Scientist: The target is the phosphate regulon transcriptional regulatory protein PhoB from Vibrio, possibly just one domain of it: MGLDNSSANILLVEDDHDLAQLVEMHLKFQGQNVHTTPSFQAASELVDEKEFDLLVLDRGLPDGDGLDICYQLRKQNNWTPVLMLTARDGEMDKVEGLEAGVDDYITKPFSVLEFQARVRNILRRASQACPSKETIATPNSLSFGELTIDPELHQVSLHDKDVTLTATEFTLLKFLATKPGRVYSKDELLDHVWNTDHAGYHHTVCSTINRLRSKLSVKDSSHHFIQTVWGVGYKFQPRI
The starting binder is a 78-residue minibinder: MESFAEALEELAERVKASPSFFKFAEGYLEFLKEEFPENREIVENAMKLLMKALKNKSEEEMKKFIEALEKAAEEAKQ

Co-folded model of the target and the binder:
Amino acid sequence: MGLDNSSANILLVEDDHDLAQLVEMHLKFQGQNVHTTPSFQAASELVDEKEFDLLVLDRGLPDGDGLDICYQLRKQNNWTPVLMLTARDGEMDKVEGLEAGVDDYITKPFSVLEFQARVRNILRRASQACPSKETIATPNSLSFGELTIDPELHQVSLHDKDVTLTATEFTLLKFLATKPGRVYSKDELLDHVWNTDHAGYHHTVCSTINRLRSKLSVKDSSHHFIQTVWGVGYKFQPRI
Amino acid sequence: MESFAEALEELAERVKASPSFFKFAEGYLEFLKEEFPENREIVENAMKLLMKALKNKSEEEMKKFIEALEKAAEEAKQ
Repeated sequence: MGLDNSSANILLVEDDHDLAQLVEMHLKFQGQNVHTTPSFQAASELVDEKEFDLLVLDRGLPDGDGLDICYQLRKQNNWTPVLMLTARDGEMDKVEGLEAGVDDYITKPFSVLEFQARVRNILRRASQACPSKETIATPNSLSFGELTIDPELHQVSLHDKDVTLTATEFTLLKFLATKPGRVYSKDELLDHVWNTDHAGYHHTVCSTINRLRSKLSVKDSSHHFIQTVWGVGYKFQPRI
Repeated sequence: MESFAEALEELAERVKASPSFFKFAEGYLEFLKEEFPENREIVENAMKLLMKALKNKSEEEMKKFIEALEKAAEEAKQ
């Protein structure tokens, strides 16, 4: 099964001119359309004016923090995929990015091959999740009591309330929920959800599971839809 | 997807326009070697010129590298 090679519109926000040129070269080689800007303000205006399939954001912009663009988008219920470029590789910086709702990050300096693989994987997951943004609920929803998962609308509801997920979180939930009760190892999740065996993703799997588990928590219930099977992996457990 | 000739031309143009971009040329040539295995020898020759230019920090060697990229791109169009 091949990767999706259709053209995407990508916004690149990076103030290092040479790095922006390098990233642009590789994305254009893949057949993508790239809009490049060096500033937070210009990026904010562009995301208001145009629709993009992926945002590639640097944190260290001269007039702002690229992570704040992600916060603004998520506040507006805009779930355009976000890949962060960061010089920061601390545990707290990674947690901050994932809590803001980014789909992935990559630490500078980075391998071009790694960068291209992460971009391909994000675009593939987004195109599989919801190719159309219609407001009408579809009959292909997965229902597990109070939890409803709509793959065509990229929407999740719990107790009739919307649950906001990143593209990666939704893909993980959908994958697990397709075979309830089946336990998947961390390596299986990397292979099927992230389409990679790269060691740099293992903390992202754990973080994504923790965020997904938290977002599916019900205040007056001890039931957890996403469960850890110690020493083996993770599973989706519908409420009985 | 760009052809091998187009990729070499773009690399040459960006290195000419911004000499500091020279630091990324090795990584991009490694990428082209993987993408166009039938052109491996061409890429390896360009890599040797790049490495010589980087080791000697010579503007003359950098010009030779750029000229080699341009010649290889022209030949690859045929």
Where on the target does it sit?

Colleague: On a helical face. Most of the contacted target residues run from H17 to F29, with V112 and Q116 joining from further along the chain. That face mixes greasy residues (L19, L22, M25, F29, V112) with charged ones: D18 and E24 are negative, K28 positive. The binder covers it with its first two helices and the loops beside them. Bear in mind that every structure and every binding outcome here is a computer prediction; nothing has been measured.

Scientist: The first mutant carries one change, G27Q, in helix 2 of the binder. G27 has no steady contact with the target. Is G27Q expected to be affinity-enhancing or affinity-reducing?

Colleague: Expected to be enhancing, by a large margin, so G27Q joins the baseline. Q27 only grazes the target's L22, F110 and V112, while E10, elsewhere on the binder, gains a salt bridge with the target's K28. Those contacts look too small to explain the whole gain. Glycine tends to loosen a helix, so replacing it may also help.

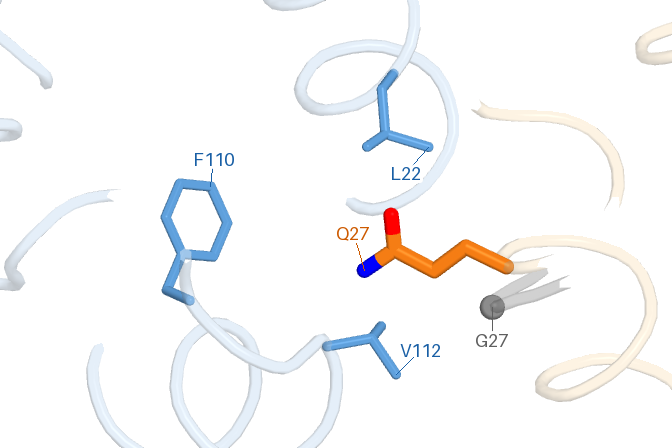
Close-up of G27Q with the target's L22, F110 and V112; the old side chain is gray, the new one orange and the target's residues blue. Here and below, any dashes link polar atoms that lie close in one sampled model; the description keeps to bonds found in a majority of the models.

Scientist: Next, R14A, S18D, Y28M and F31L together. R14, in helix 1, hydrogen-bonds to the target's Q21, packs on Q21 and M25, and pairs with E24, though it also sits near the like-charged K28. S18, in a loop, hydrogen-bonds to D18 of the target. In helix 2, Y28 packs on M25 and H26, and F31 on H26, F29, V112 and Q116. We're deciding which designs to keep, so should this one bind worse than the baseline?

Colleague: Yes, far worse, according to the prediction, and the baseline stands. The model can't place this mutant reliably, so there are no new contacts to read. One likely problem is that S18D sets a negative charge near the target's own negative D18, but four changes came together and the blame can't be divided.

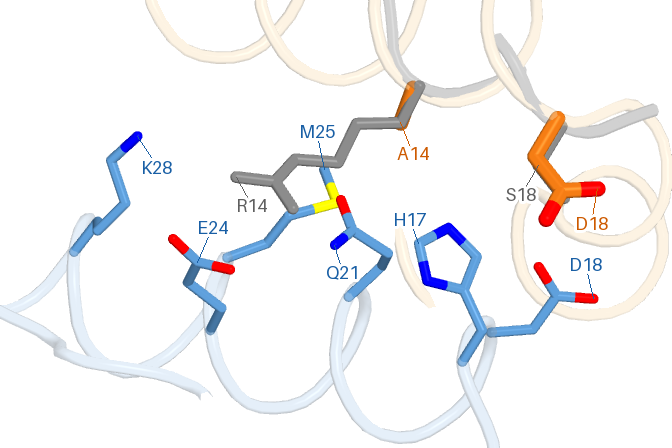
Close-up of R14A and S18D, laid onto the earlier design's pose, with the target's H17, D18, Q21, E24, M25 and K28.

Scientist: Now M1R, F21H, F31M and L32F. M1, in the leading loop, packs on the target's F29. The rest are in helix 2: F21 packs on D18, Q21, L22 and M25, F31 sits where I just described, and L32 lightly touches F29. Would these changes leave the binder binding any differently from the baseline?

Colleague: Yes, much more weakly, as modelled, so none is kept. Again no trustworthy pose comes out. F21H may contribute, since histidine is more polar than phenylalanine and would sit against the greasy L22 and M25 of the target. That is an inference, not an isolated effect.

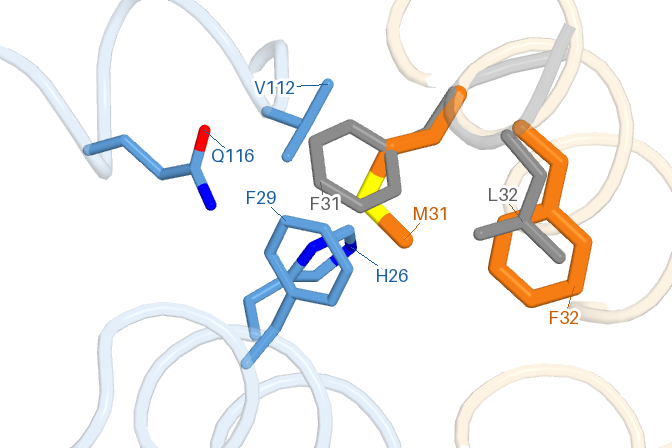
Close-up of F31M and L32F, laid onto the earlier design's pose, with the target's H26, F29, V112 and Q116.

Scientist: The next mutant has A7M in helix 1, plus F22A, F24K and Y28F in helix 2. A7 scarcely reaches the target's F29, F22 has no steady contact, F24 packs on D18, L19 and L22, and Y28 packs on M25 and H26. Before I put it on the order sheet, tell me: does it hurt binding?

Colleague: No, it's predicted to help, and all four changes enter the baseline. M7 now packs properly on the target's F29. K24 keeps D18 and L22 but gives up L19, and F28 keeps M25 and H26 while adding L22. A22 still has no steady contact, and S18 loses its hydrogen bond to D18. The longer, greasy M7 probably suits F29 better than alanine did, though the gain belongs to the set.

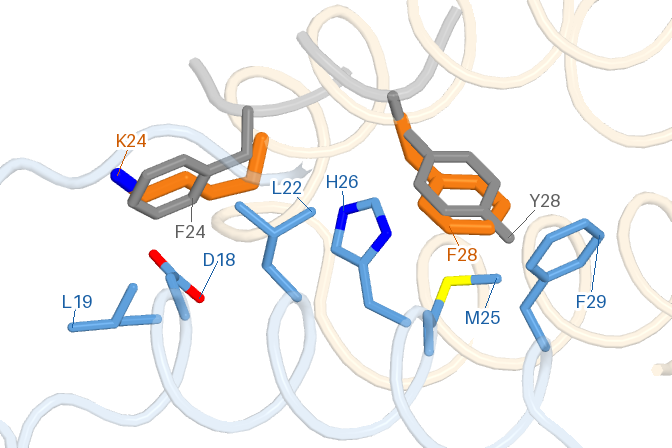
Close-up of Y28F and F24K with the target's D18, L19, L22, M25, H26 and F29.

Scientist: A single change now, E35L, near the end of helix 2. E35 packs on the target's F29. Is it harmful or helpful to the complex?

Colleague: Harmful, the model says, so E35 stays. L35 loses its steady contact with the target, and the neighbouring F36 lets go of F29 too. Leucine is greasier, but it is also shorter than glutamate, which may be why it no longer reaches.

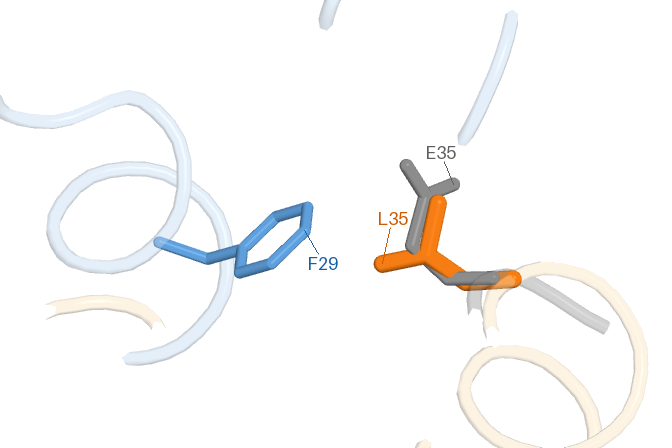
Close-up of E35L with the target's F29.

Scientist: Then E2P, E10I, L11I and K24E. E2, in the leading loop, packs on the target's F29 and pairs with it backbone to backbone. In helix 1, E10 packs on M25 and makes the salt bridge with K28, and L11 packs on M25. K24, in helix 2, packs on D18 and L22. Does this mutant still hold onto the target as well as before?

Colleague: No, it's predicted to hold on far less well, and the baseline is unchanged. The pose is unreliable. Charge is a plausible culprit: K24E would put a negative group beside the target's negative D18. The other three changes can't be cleared or convicted from this mutant.

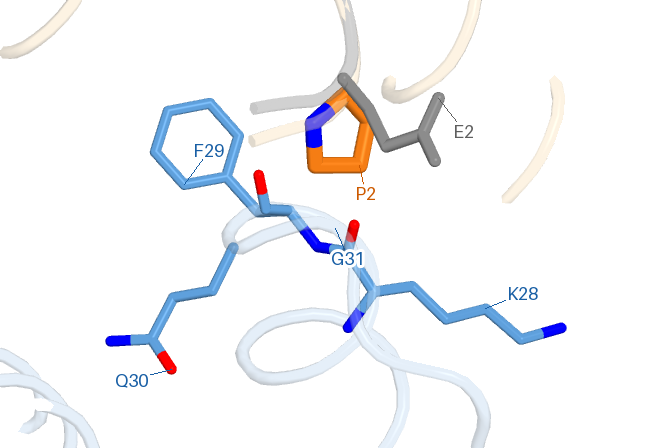
Close-up of E2P, laid onto the earlier design's pose, with the target's K28, F29, Q30 and G31.

Scientist: M62L is next, alone, in helix 4. M62 has no steady contact with the target. Is it expected to be affinity-enhancing or affinity-reducing?

Colleague: Expected to be neither, so M62 stays. L62 doesn't contact the target either, and one greasy side chain has replaced another away from the interface.

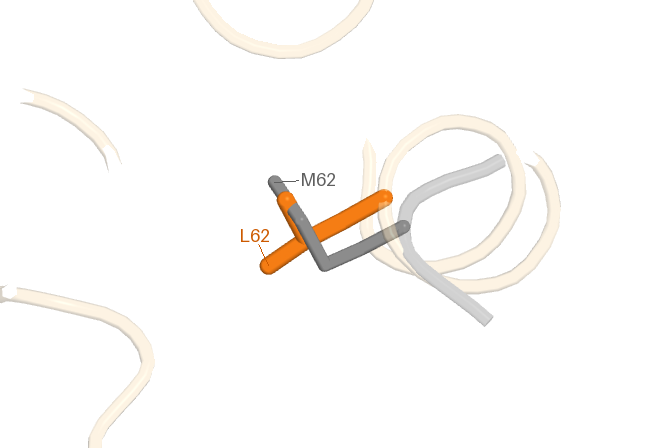
Close-up of M62L, with no target residue close enough to be drawn.

Scientist: Another single change, S20N, at the start of helix 2. S20 hydrogen-bonds to the target's D18. Should this mutant bind worse than the baseline?

Colleague: Yes, far worse by prediction, and S20 is retained. N20 merely brushes D18, and the hydrogen bond is gone. Asparagine is polar too, but it is bulkier, so it may not fit where the small serine did. Since nothing else changed, this result does belong to position 20.

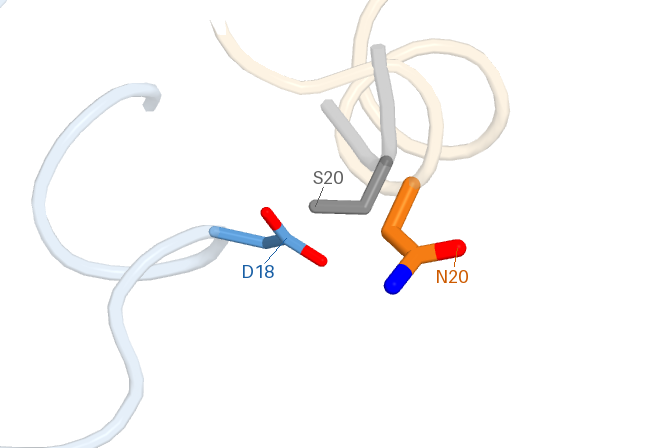
Close-up of S20N with the target's D18.

Scientist: Now E2P, E10D, L11I and K55R. The first three positions touch the target as I described for the earlier E2P mutant, while K55, in helix 3, has no steady contact. Would this leave the binder binding any differently?

Colleague: Yes, much more weakly in the computed ranking, so the baseline holds. No dependable pose emerges, and the contacts can't say why. E10D and K55R both preserve charge, so a simple charge argument doesn't cover it.

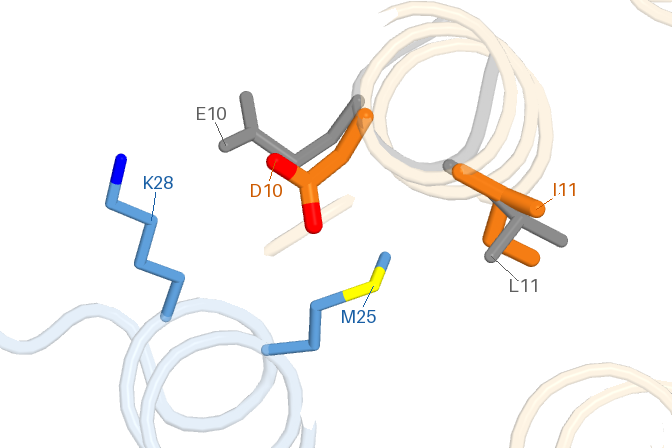
Close-up of E10D and L11I, laid onto the earlier design's pose, with the target's M25 and K28.

Scientist: Next come R14A, F28M, F31Y and F36M. R14 still hydrogen-bonds to the target's Q21, pairs with E24 and packs on Q21, E24 and M25. F28 packs on L22, M25 and H26, F31 on H26, F29 and Q116, and F36, in the loop after helix 2, on F29. Does this mutant hurt binding?

Colleague: Yes, binding is expected to suffer badly, and nothing carries over. This time the contacts can be read. A14 only skims Q21 and M25. M28 touches L22, H26 and F29, Y31 touches H26, F29, V112 and L113, and M36 stays on F29. S18 regains its hydrogen bond to D18, K24 reaches L19 and L32 reaches F29, while E35 loses F29. With so many contacts still present, the missing positive charge opposite the target's E24 is a reasonable suspect, though not a proven one.

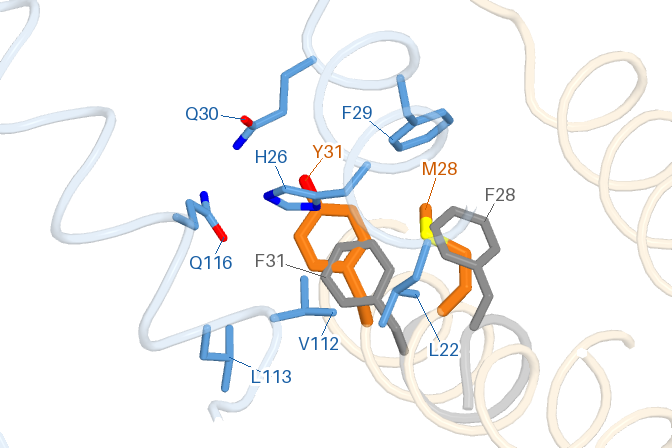
Close-up of F31Y and F28M with the target's L22, H26, F29, Q30, V112, L113 and Q116.

Scientist: Then E2Y, L11F, R14Q and F31S, all at positions whose contacts we've covered. Is the set harmful or helpful to the complex?

Colleague: Harmful, and severely so in the prediction; the baseline stays put. The mutant has no pose worth interpreting. F31S would swap a large aromatic ring for a small polar group beside the target's H26 and F29, which probably costs a good deal of packing. The other three changes may matter as well.

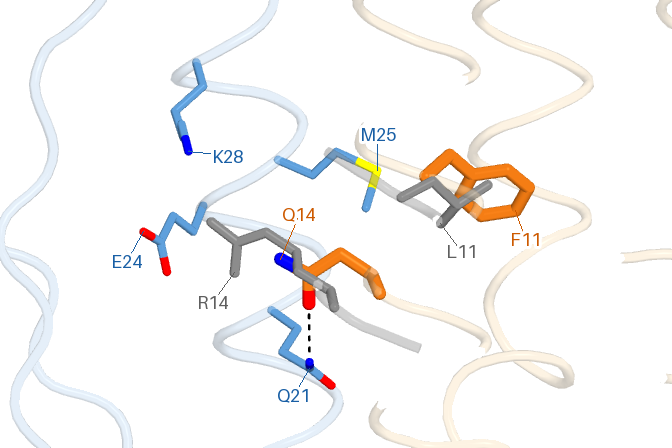
Close-up of R14Q and L11F with the target's Q21, E24, M25 and K28.

Scientist: Now M1S, E2P, E10D and E35Q. M1, E2 and E35 all pack on the target's F29, E2 with its backbone pairing as well, and E10 packs on M25 and bridges to K28. Does the mutant still hold onto the target as well as before?

Colleague: Yes, and even better, if the prediction is right. All four changes join the baseline. S1 scarcely meets F29, P2 packs on K28 and F29, and D10 keeps M25 but no longer shows the salt bridge. Q35 stays on F29, where L35 did not; being uncharged, it may sit there more easily than glutamate. No single change earns the credit. The result does show that E2P and E10D can be tolerated, so they need not have caused the earlier failures.

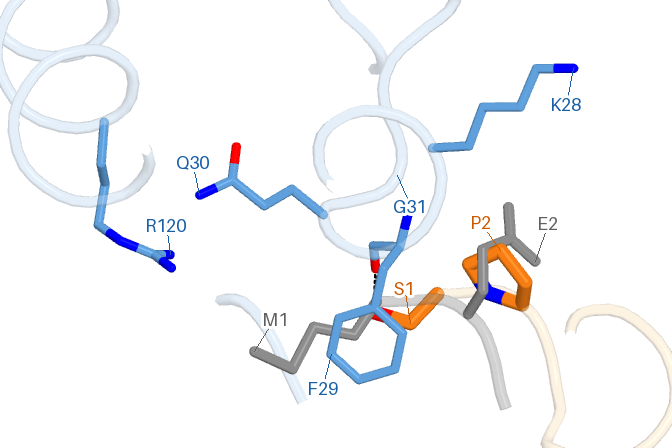
Close-up of E2P and M1S with the target's K28, F29, Q30, G31 and R120.

Scientist: From that baseline, take D10T, L11F, R14I and F31M. D10 and L11 pack on the target's M25, R14 keeps its contacts with Q21, E24 and M25, and F31 packs on H26, F29, V112 and Q116. Expected to be enhancing or reducing?

Colleague: Reducing, strongly, so all four are dropped. The predicted pose can't be trusted. R14I would remove the positive charge that faces the target's E24, a likely loss, but one mixed with three others.

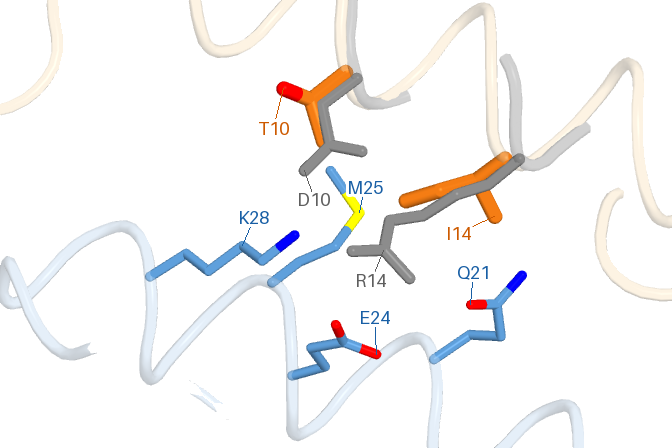
Close-up of R14I and D10T, laid onto the earlier design's pose, with the target's Q21, E24, M25 and K28.

Scientist: E61D, alone, in helix 4. E61 has no steady contact with the target. Should it bind worse than the baseline?

Colleague: No, about the same, as computed, and E61 is kept. D61 has no steady contact either, and the charge is unchanged.

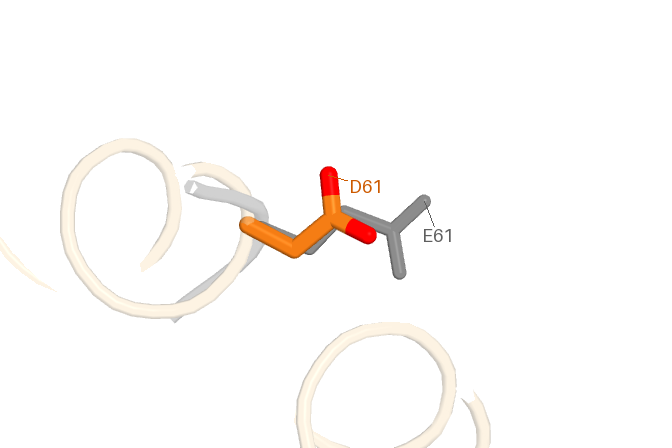
Close-up of E61D, with no target residue close enough to be drawn.

Scientist: Next, S1V, L11V, S20T and F21H. S1 barely meets the target's F29, L11 packs on M25, and S20 hydrogen-bonds to D18. F21 packs on D18, Q21, L22 and M25, and its backbone also hydrogen-bonds to D18. Would this bind any differently?

Colleague: Yes, far more weakly in the model, and the baseline remains. There is no reliable pose. F21H again puts a more polar ring against greasy target residues, which may hurt, but it has never been tried alone.

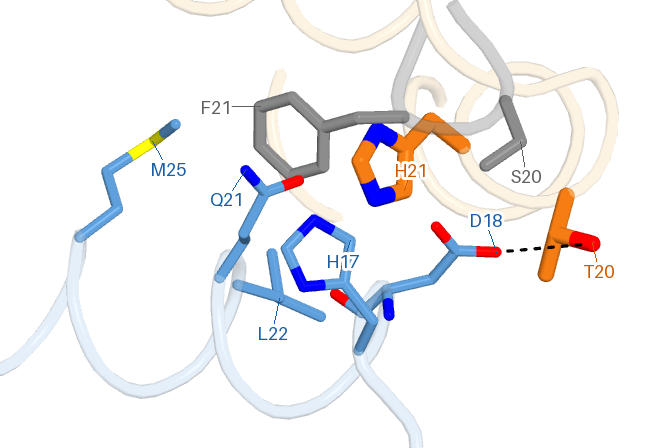
Close-up of F21H and S20T with the target's H17, D18, Q21, L22 and M25.

Scientist: And M7Q, F31L, Q35M and F36P? M7, Q35 and F36 all pack on the target's F29, and F31 on H26, F29, V112 and Q116. Does this set hurt binding?

Colleague: Yes, it's predicted to suffer heavily, so none of it is adopted. The model settles on no clear pose. All four positions meet F29, and M7Q would offer it a polar group in place of a greasy one, a plausible part of the loss.

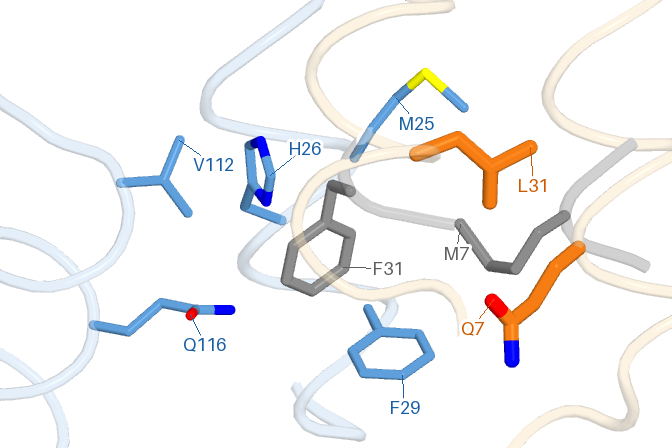
Close-up of F31L and M7Q, laid onto the earlier design's pose, with the target's M25, H26, F29, V112 and Q116.

Scientist: That exhausts the mutants. Which design comes out on top?

Colleague: The current baseline, which carries G27Q, then A7M, F22A, F24K and Y28F, then M1S, E2P, E10D and E35Q. It is predicted to bind far better than the starting design, with a confident interface: SPSFAEMLEDLAERVKASPSFAKKAEQFLEFLKEQFPENREIVENAMKLLMKALKNKSEEEMKKFIEALEKAAEEAKQ

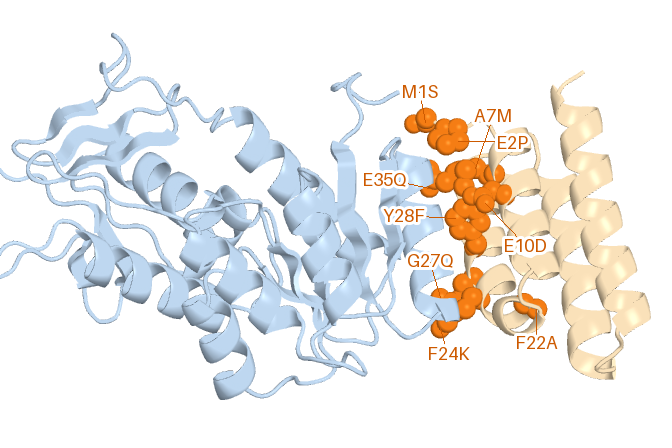
The whole final complex, with the target pale blue, the binder pale orange and the side chains that differ from the start shown as orange spheres.

Scientist: So what does this target want from a binder?

Colleague: The predictions favor a small serine at position 20, hydrogen-bonded to the target's D18. S20N alone is costly, which makes this the clearest lesson at the interface. G27Q is the clearest gain, though its contacts explain it poorly.

They also favor greasy side chains over the target's greasy patches: F21 and F28 around L22 and M25, L11 on M25, and M7, F31 and F36 around F29. Every replacement tried at F31, whether leucine, methionine, tyrosine or serine, sits in a mutant that falls far behind, and so does every replacement at L11. Those changes always came in company, so treat these positions as strongly suspected anchors, not proven ones.

Charge matters too. Keep R14 facing the target's E24; alanine, glutamine and isoleucine there all appear in failing sets. Near D18, lysine at position 24 is accepted, whereas added negative charge at 18 or 24 appears only in failures. At position 35, glutamine fits a better design, while leucine alone does worse, so more grease is not always the answer, even beside F29.

Finally, the two single changes in helix 4, away from the target, make no real difference. The interface is the better place to spend effort, preferably one change at a time, so that each result has a clear cause.